# Nanobody replacements against a Bacillota short-chain dehydrogenase

The starting design is a 125-residue nanobody that rests CDR3 against helices and a strand of its target, with support from CDR1 and CDR2. The target is a short-chain dehydrogenase from Bacillota, possibly a single domain of it.

Target sequence: MEKNVLNTDLTGKVAVVTGASGTLCSIFAKALARAGAKVALLGRNMDKLKELADEIEAEGGIAKGYTCNVMNKANCLQVAEDVLADLGLREQN

Starting nanobody: QVQLQESGGGLVQAGGSLRLSCAASGGTFSDLEMGWFRQAPGKEREFVAASDSSNGRTYYADSVRGRFTISRDNAKNTVYLEMNSLKPEDTAVYYCAADRGFFGRRDVPDNYRFWGQGTQVTVSS

Predicted complex (target, then binder):
Amino acid sequence: MEKNVLNTDLTGKVAVVTGASGTLCSIFAKALARAGAKVALLGRNMDKLKELADEIEAEGGIAKGYTCNVMNKANCLQVAEDVLADLGLREQN
Amino acid sequence: QVQLQESGGGLVQAGGSLRLSCAASGGTFSDLEMGWFRQAPGKEREFVAASDSSNGRTYYADSVRGRFTISRDNAKNTVYLEMNSLKPEDTAVYYCAADRGFFGRRDVPDNYRFWGQGTQVTVSS
């Protein structure tokens, strides 16, 4: 399995990870958080997303979970607004 | 825009009980992560309890575990904090907090976007 491990500083960036409760995508989410990105964790399994957010924050990373069905346009638009407000706008000082 | 309104505060004798209520409006209540925080004079806002939106899991600060219970009534868009065996150190303004997403740290006030005005709880010895 190829890991997408970033050796760059992603501080100030927001990464959106869909399917974040899946094994492969959870590894990517952790790697992005370790690189300094604020990570939006999107998926359908709230319990698994909460476990992943707990793990990322225990390592000093920043992650926020959202339940999202990518086939539901209204849900996706609300989540996009929430991600921007929660993770994007906080960077503006 | 989610709005929160606390009620049920007051003066109570040590060992007594109170139930706080937090009515939510302006959003989909079942999607809200809900928490209770408190602030005593001269102290930082302190985590009390949290309720997960999807599975009903609850979380408590060590200082209140076994004495306080958080619960929800989806029909009334309301979260409750039942406080039993109250102590003078429980005296504080109690705040209801909410957010549509969730962080892994449920005990950090900055992780919640929406806040009520607070309700005073005073426990006399």
């Amino acid at each position: 399995m190829e890991k997408n491990v970033l050796n760059t500083d992603l501080t100030g960036k927001v990464a959106v990870v869909t399917g974040a409760s899946g094994t492969l995508c959870s590894i990517f989410a952790k790697a992005l958080a370790r690189a300094g990105a604020k990570v939006a964790l999107l998926g359908r399994n709230m319990d698994k997303l909460k476990e992943l957010a707990d793990e990322i924050e225990a390592e000093g990373g920043i992650a926020k979970g959202y339940t999202c069905n990518v086939m539901n346009k209204a849900n996706c638009l609300q989540v996009a607004e929430d991600v921007l407000a929660d993770l994007g706008l906080r960077e503006q000082n | 825009q989610v709005q929160l309104q606390e009620s049920g505060g007051g003066l109570v004798q040590a060992g007594g009980s109170l139930r706080l209520s937090c009515a939510a409006s302006g959003g989909t209540f079942s999607d809200l992560e809900m928490g209770w925080f408190r602030q005593a004079p001269g102290k930082e806002r302190e985590f009390v309890a949290a309720s997960d939106s999807s599975n009903g899991r609850t979380y408590y600060a060590d200082s209140v575990r076994g004495r306080f219970t958080i619960s929800r009534d989806n029909a009334k868009n309301t979260v409750y904090l039942e406080m039993n065996s109250l102590k003078p150190e429980d005296t504080a303004v109690y705040y209801c907090a909410a957010d549509r997403g969730f962080f892994g740290r449920r005990d950090v006030p900055d992780n919640y976007r929406f806040w009520g005005q607070g309700t005073q709880v005073t426990v006399s010895s």

All structures and outcomes here come from computational predictions assessed at the interface, not from measurements. Numbering is sequential along each chain and follows no antibody scheme.

Nanobody F102 lies against target M46, L49 and K50 and forms a backbone hydrogen bond with target G65. Salt bridges surround it: nanobody E33 and D52 pair with target K50, D99 with target K64, R106 with target D54, and R100 and R113 with target D82. Each variant is compared with the parent sequence, the best design up to that point. Residues belong to the nanobody unless marked as the target's.

Variant 1. With S54D, F102Y and G104Q, the design is predicted to bind worse. In the parent, S54 and F102 touch target M46, and the G104 backbone bonds to target E57. The variant cannot be placed reliably, so its contacts offer no explanation.

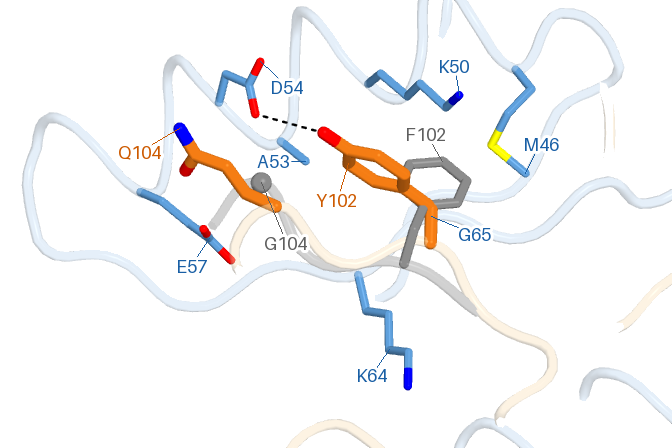
F102Y and G104Q near target M46, K50 and E57, with old side chains gray, new ones orange and target residues blue. These views use one predicted model apiece and draw its polar contacts as dashes; the text follows the consensus of the predictions, so the two can differ.

Variant 2. D99L, R106L and D110G come out behind in the prediction. The leucines cannot keep the salt bridges to target K64 and D54, and glycine may loosen the backbone that bonds to target R90. These are inferences, since the new binding position is uncertain.

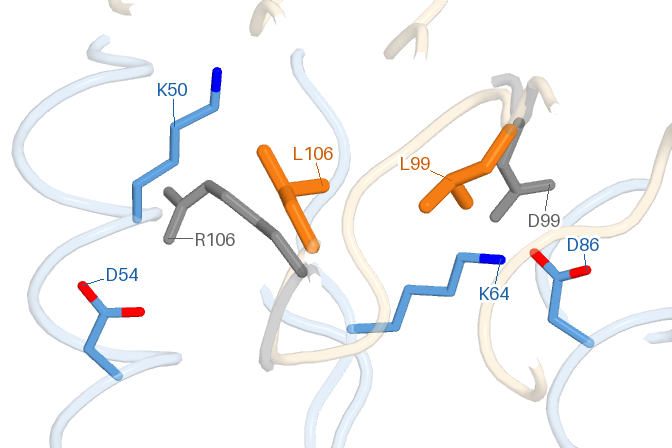
D99L and R106L overlaid on the parent's pose, near target K50, D54 and K64.

Variant 3. F103D leaves predicted affinity about the same and is not kept. The ring's packing against target A63 and K64 gives way to a salt bridge with that lysine, but the new acid also sits near target E57. Attraction and repulsion may roughly cancel.

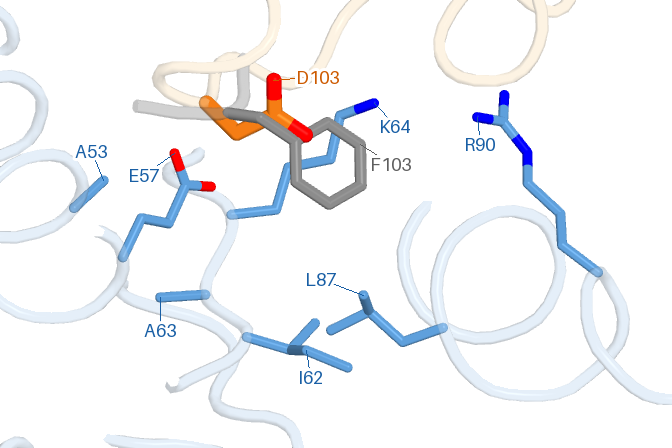
F103D beside target E57, A63 and K64.

Variant 4. R113W is expected to reduce affinity. Arginine pairs with target D82 and D86 on an acidic helix face, which a bulky neutral ring may suit poorly. The model finds no dependable placement for this variant.

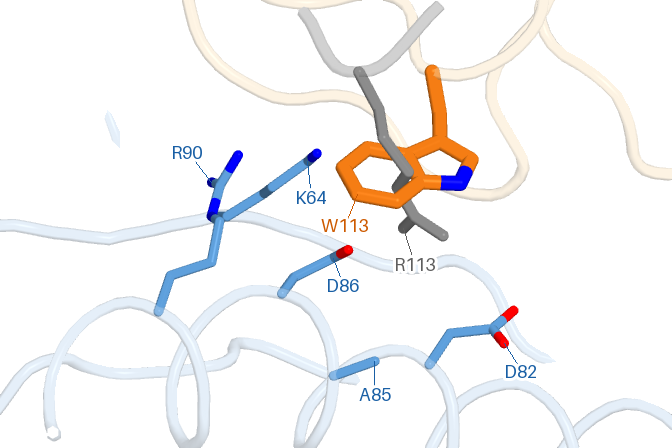
R113W beside target D82, A85 and D86.

Variant 5. D99T makes little difference to predicted binding, and the parent sequence stays. A hydrogen bond replaces the salt bridge to target K64, while an unfavorable charge near target D86 disappears. A neutral polar group seems sufficient here.

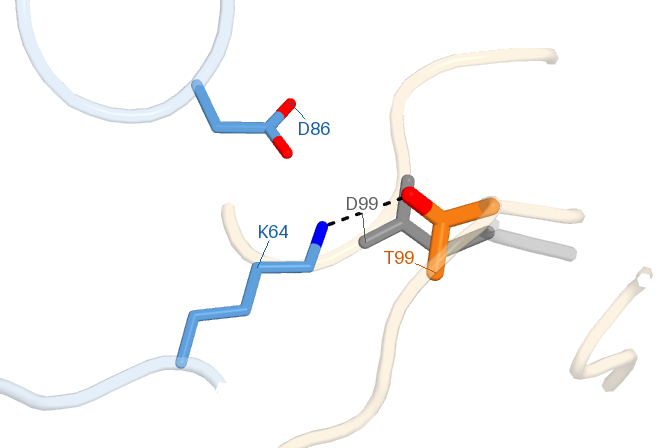
D99T with target K64 and D86.

Variant 6. Predicted affinity falls with D52L, F103Y and R106V. The replacements remove the charges that pair with target K50 and D54 and add a hydroxyl to the ring beside target A63. With no trustworthy pose, their separate effects are unknown.

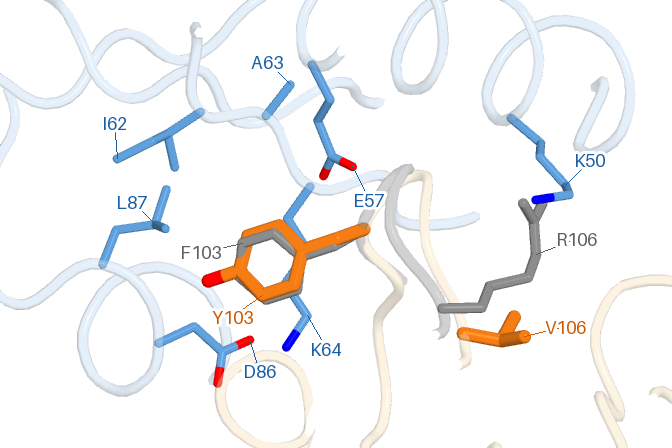
F103Y and R106V near target K50, A63 and K64.

Variant 7. R100L, R105P and N111T make the modelled interface deteriorate. R100 pairs with target D82 in the parent, R105 leans on target E57, and N111 grazes target K64. Losing the salt bridge is a plausible cost, though the variant's geometry is unresolved.

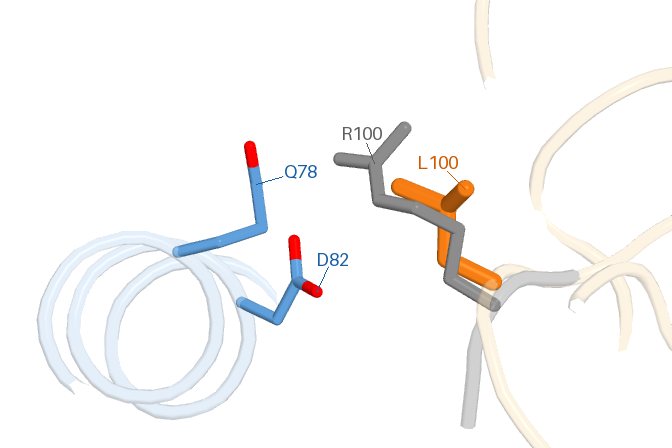
R100L overlaid on the parent's pose, near target Q78 and D82.

Variant 8. With D52E, F103D and G104P, predicted affinity rises sharply, and all three enter the parent sequence. The longer E52 keeps the salt bridge to target K50, which also gains a bond to the S53 backbone. D103 rests against target K64. At 104, glycine's backbone bond to target E57 gives way to proline packing against target A53, D54 and E57, although S54 and F102 lose some packing.

Proline may both cover this helix surface and stiffen CDR3. F103D alone is neutral in variant 3, which points toward the other replacements or the combination without isolating a cause.

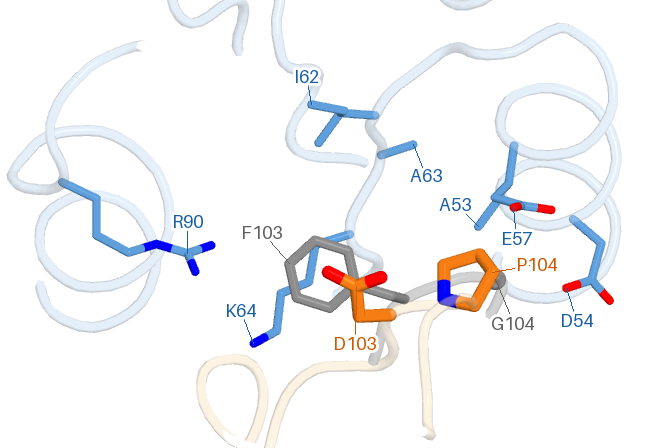
G104P and F103D beside target A53, D54, E57 and K64.

Variant 9. R100S is predicted to bind worse. Arginine lies along target Q78 and pairs with target D82, whereas the short serine scarcely reaches the target. A new salt bridge from R105 to target E91 apparently does not compensate.

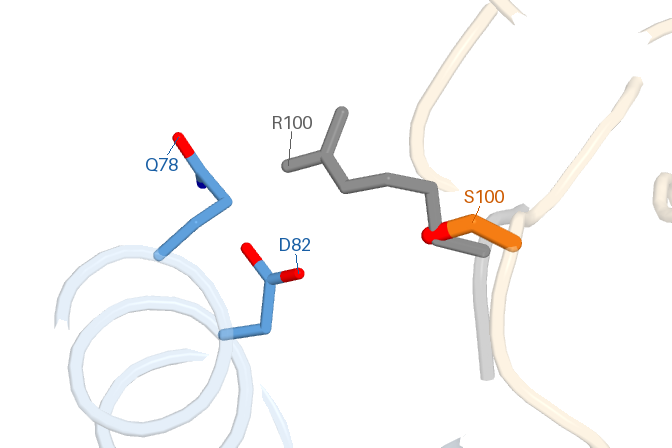
R100S with target Q78 and D82.

Variant 10. S54F lowers predicted affinity. This CDR2 serine donates or accepts a hydrogen bond at target D47, and phenylalanine exchanges that for contact with target M46. The small polar group seems more useful here than added hydrophobic surface.

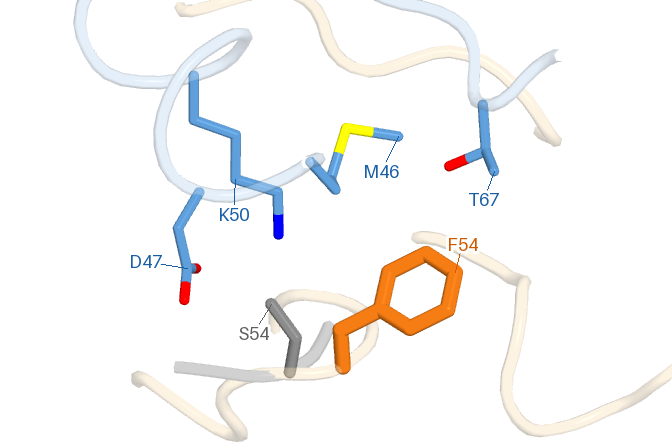
S54F near target M46, D47 and K50.

Variant 11. The modelled interface improves with F102Y, which is carried forward. The residue keeps its backbone bond to target G65 and its packing against target K50 and A53. It loses contact with target M46 but now touches target D54 and hydrogen-bonds to it. The added hydroxyl probably accounts for the gain by giving the ring a polar anchor.

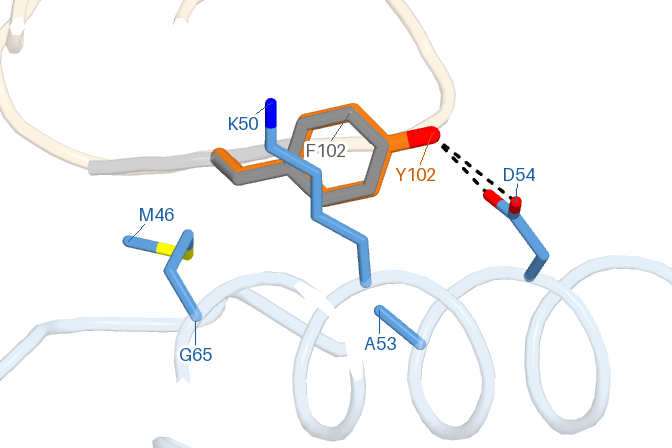
F102Y among target K50, A53, D54 and G65.

Variant 12. D110E comes out level in the prediction and is not adopted. The backbone bond to target R90 fades to a marginal contact while the negative charge remains, suggesting that this bond alone contributes little.

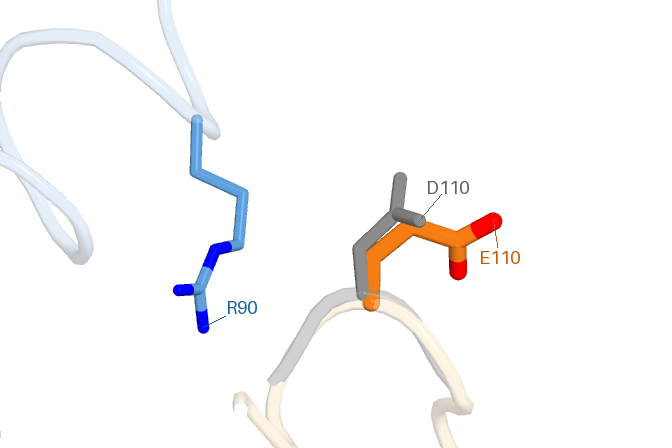
D110E beside target R90.

Variant 13. E52Q, D99E and Y102E are expected to reduce affinity greatly. Glutamine removes a charge paired with target K50, and the acid near target K64 and D86 grows longer. Glutamate at 102 removes the ring and could repel target D54, but no reliable complex emerges to confirm this.

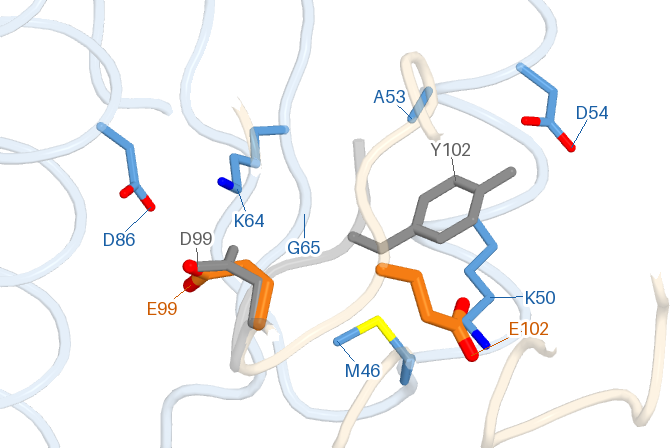
Y102E and D99E overlaid on the parent's pose, near target K50, D54 and K64.

Variant 14. N55D, P104G and Y112W come out far behind in the prediction. Glycine regains its backbone bond to target E57 but gives up proline's packing against target A53 and E57. D55 sits near the like charge of target D47, D103 approaches target E57, and S53 loses its bonds to target K50. Either ring at 112 only brushes target R90. Lost packing and charge repulsion may both contribute.

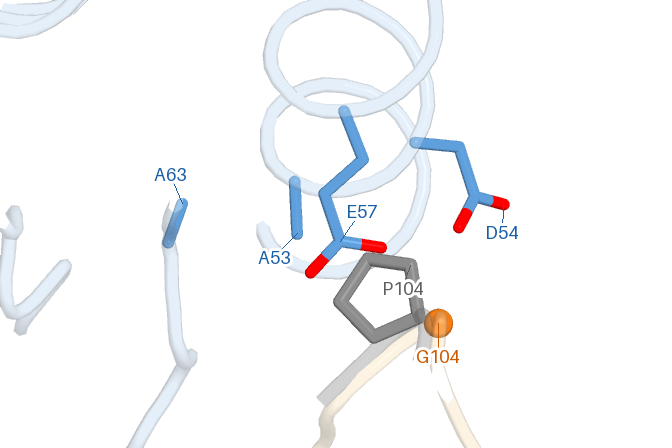
P104G beside target A53, D54 and E57.

Variant 15. Predicted affinity falls with P104N. Asparagine hydrogen-bonds to target D54 and E57 but loses contact with target A53. D103 gains a salt bridge to target K64 yet nears target E57, and R105 approaches the positive target K64. Proline's shape and rigidity appear to be worth more than the extra bonds.

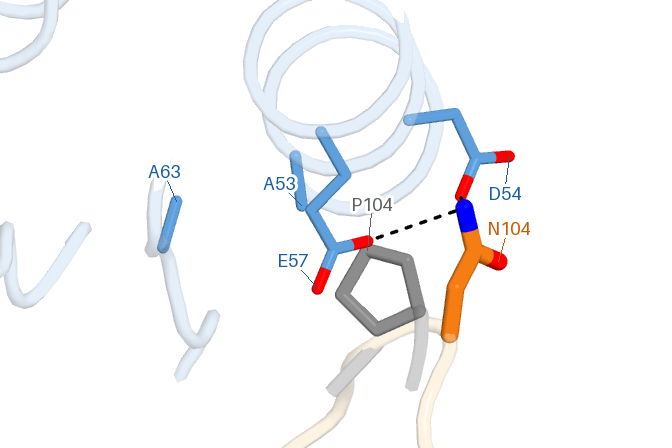
P104N beside target A53, D54 and E57.

Variant 16. With Y102Q, D103Y and D110W, the modelled interface deteriorates severely. The ring lying on target K50, A53 and D54 is removed, and bulky aromatics replace the acids beside target K64 and R90. The resulting placement is too uncertain to show which change matters most.

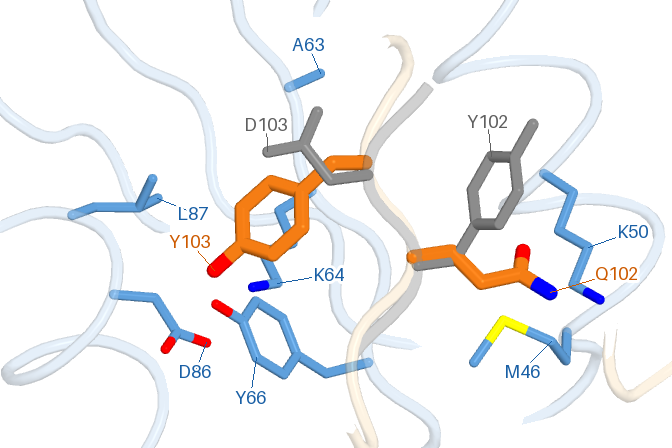
Y102Q and D103Y overlaid on the parent's pose, near target K50, A63 and K64.

Variant 17. R113Q is predicted to bind about as well as the parent sequence, which is retained. Salt bridges to target D82 and D86 dwindle to faint contacts, so they seem dispensable. The setback in variant 4 may therefore reflect tryptophan's bulk more than the missing charge.

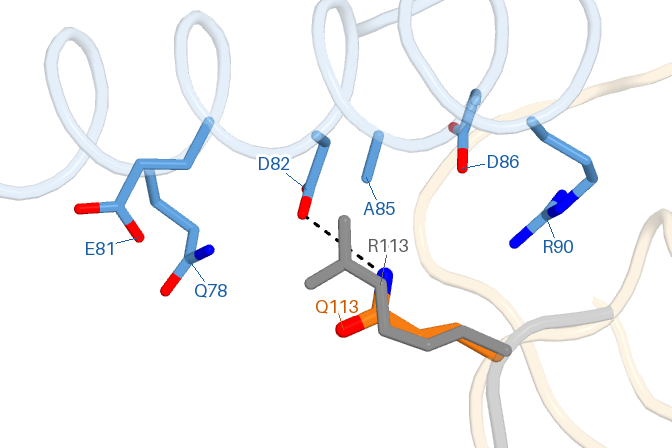
R113Q near target E81, D82 and D86.

Variant 18. G101S, Y102E and R113M bring a steep fall in predicted affinity, with no well-defined binding position. Serine adds a side chain where glycine skims the target strand at K64 to Y66, and methionine cannot pair with target D82 or D86. As in variants 13 and 16, the ring at 102 is lost, making it a likely cause, though one not tested alone.

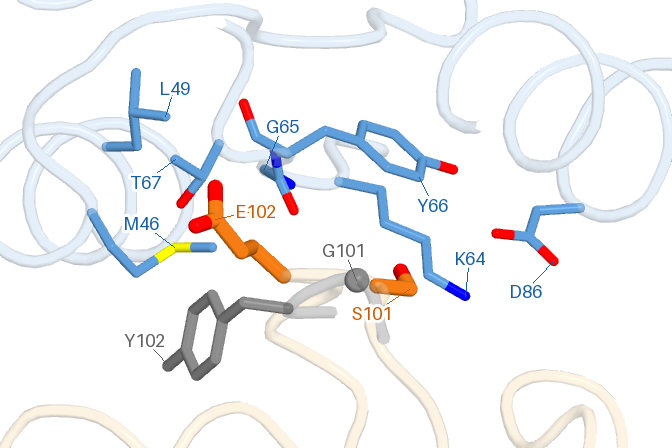
Y102E and G101S overlaid on the parent's pose, near target K64, G65 and Y66.

Variant 19. N55E, D99T and D110E together are expected to enhance affinity, and all are kept. T99 hydrogen-bonds to target K64 without repelling target D86, and E110 holds the backbone bond to target R90. Position 55 goes from glancing contacts with target D47 and K50 to no stable contact.

Elsewhere, the R100 backbone gains a bond to target K64 and N111 gains one to target R90, though R105 now lies near that positive charge. The E33 salt bridge and one S53 bond to target K50 are lost, as is the S54 bond to target D47. D99T and D110E are each neutral alone, and these mixed changes do not clearly explain the gain.

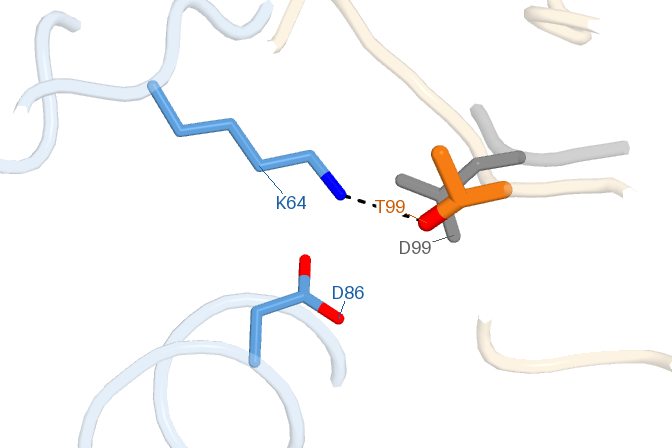
D99T with target K64 and D86.

Variant 19 is the best design overall and is predicted to bind far better than the start, with a confidently modelled interface. It carries D52E, N55E, D99T, F102Y, F103D, G104P and D110E.

Final nanobody: QVQLQESGGGLVQAGGSLRLSCAASGGTFSDLEMGWFRQAPGKEREFVAASESSEGRTYYADSVRGRFTISRDNAKNTVYLEMNSLKPEDTAVYYCAATRGYDPRRDVPENYRFWGQGTQVTVSS

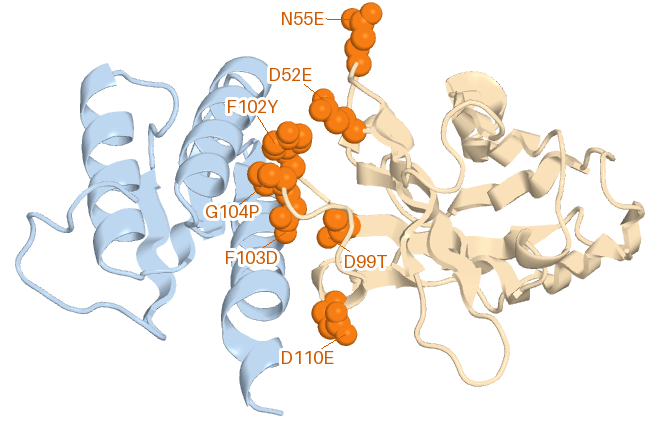
The final complex, with the target pale blue, the nanobody pale orange and side chains that differ from the start as orange spheres.

Against this target, the predictions favor a CDR3 that fits closely to the target helix spanning K50 to E57. Tyrosine at 102 supplies packing and hydrogen bonds to target D54 and G65, while proline at 104 covers target A53 and E57. Around this core, they favor arginine at 100 for target D82, an acid at 52 for target K50, and a small polar residue at 54. Threonine suffices at 99, position 103 accepts aspartate, and 113 tolerates glutamine.

The predictions argue against shortening R100 to serine, replacing P104 with glycine or asparagine, and placing large aromatics at 54 or 113. They also disfavor every tested combination that removes the ring at 102 or the charge at 52 or 106.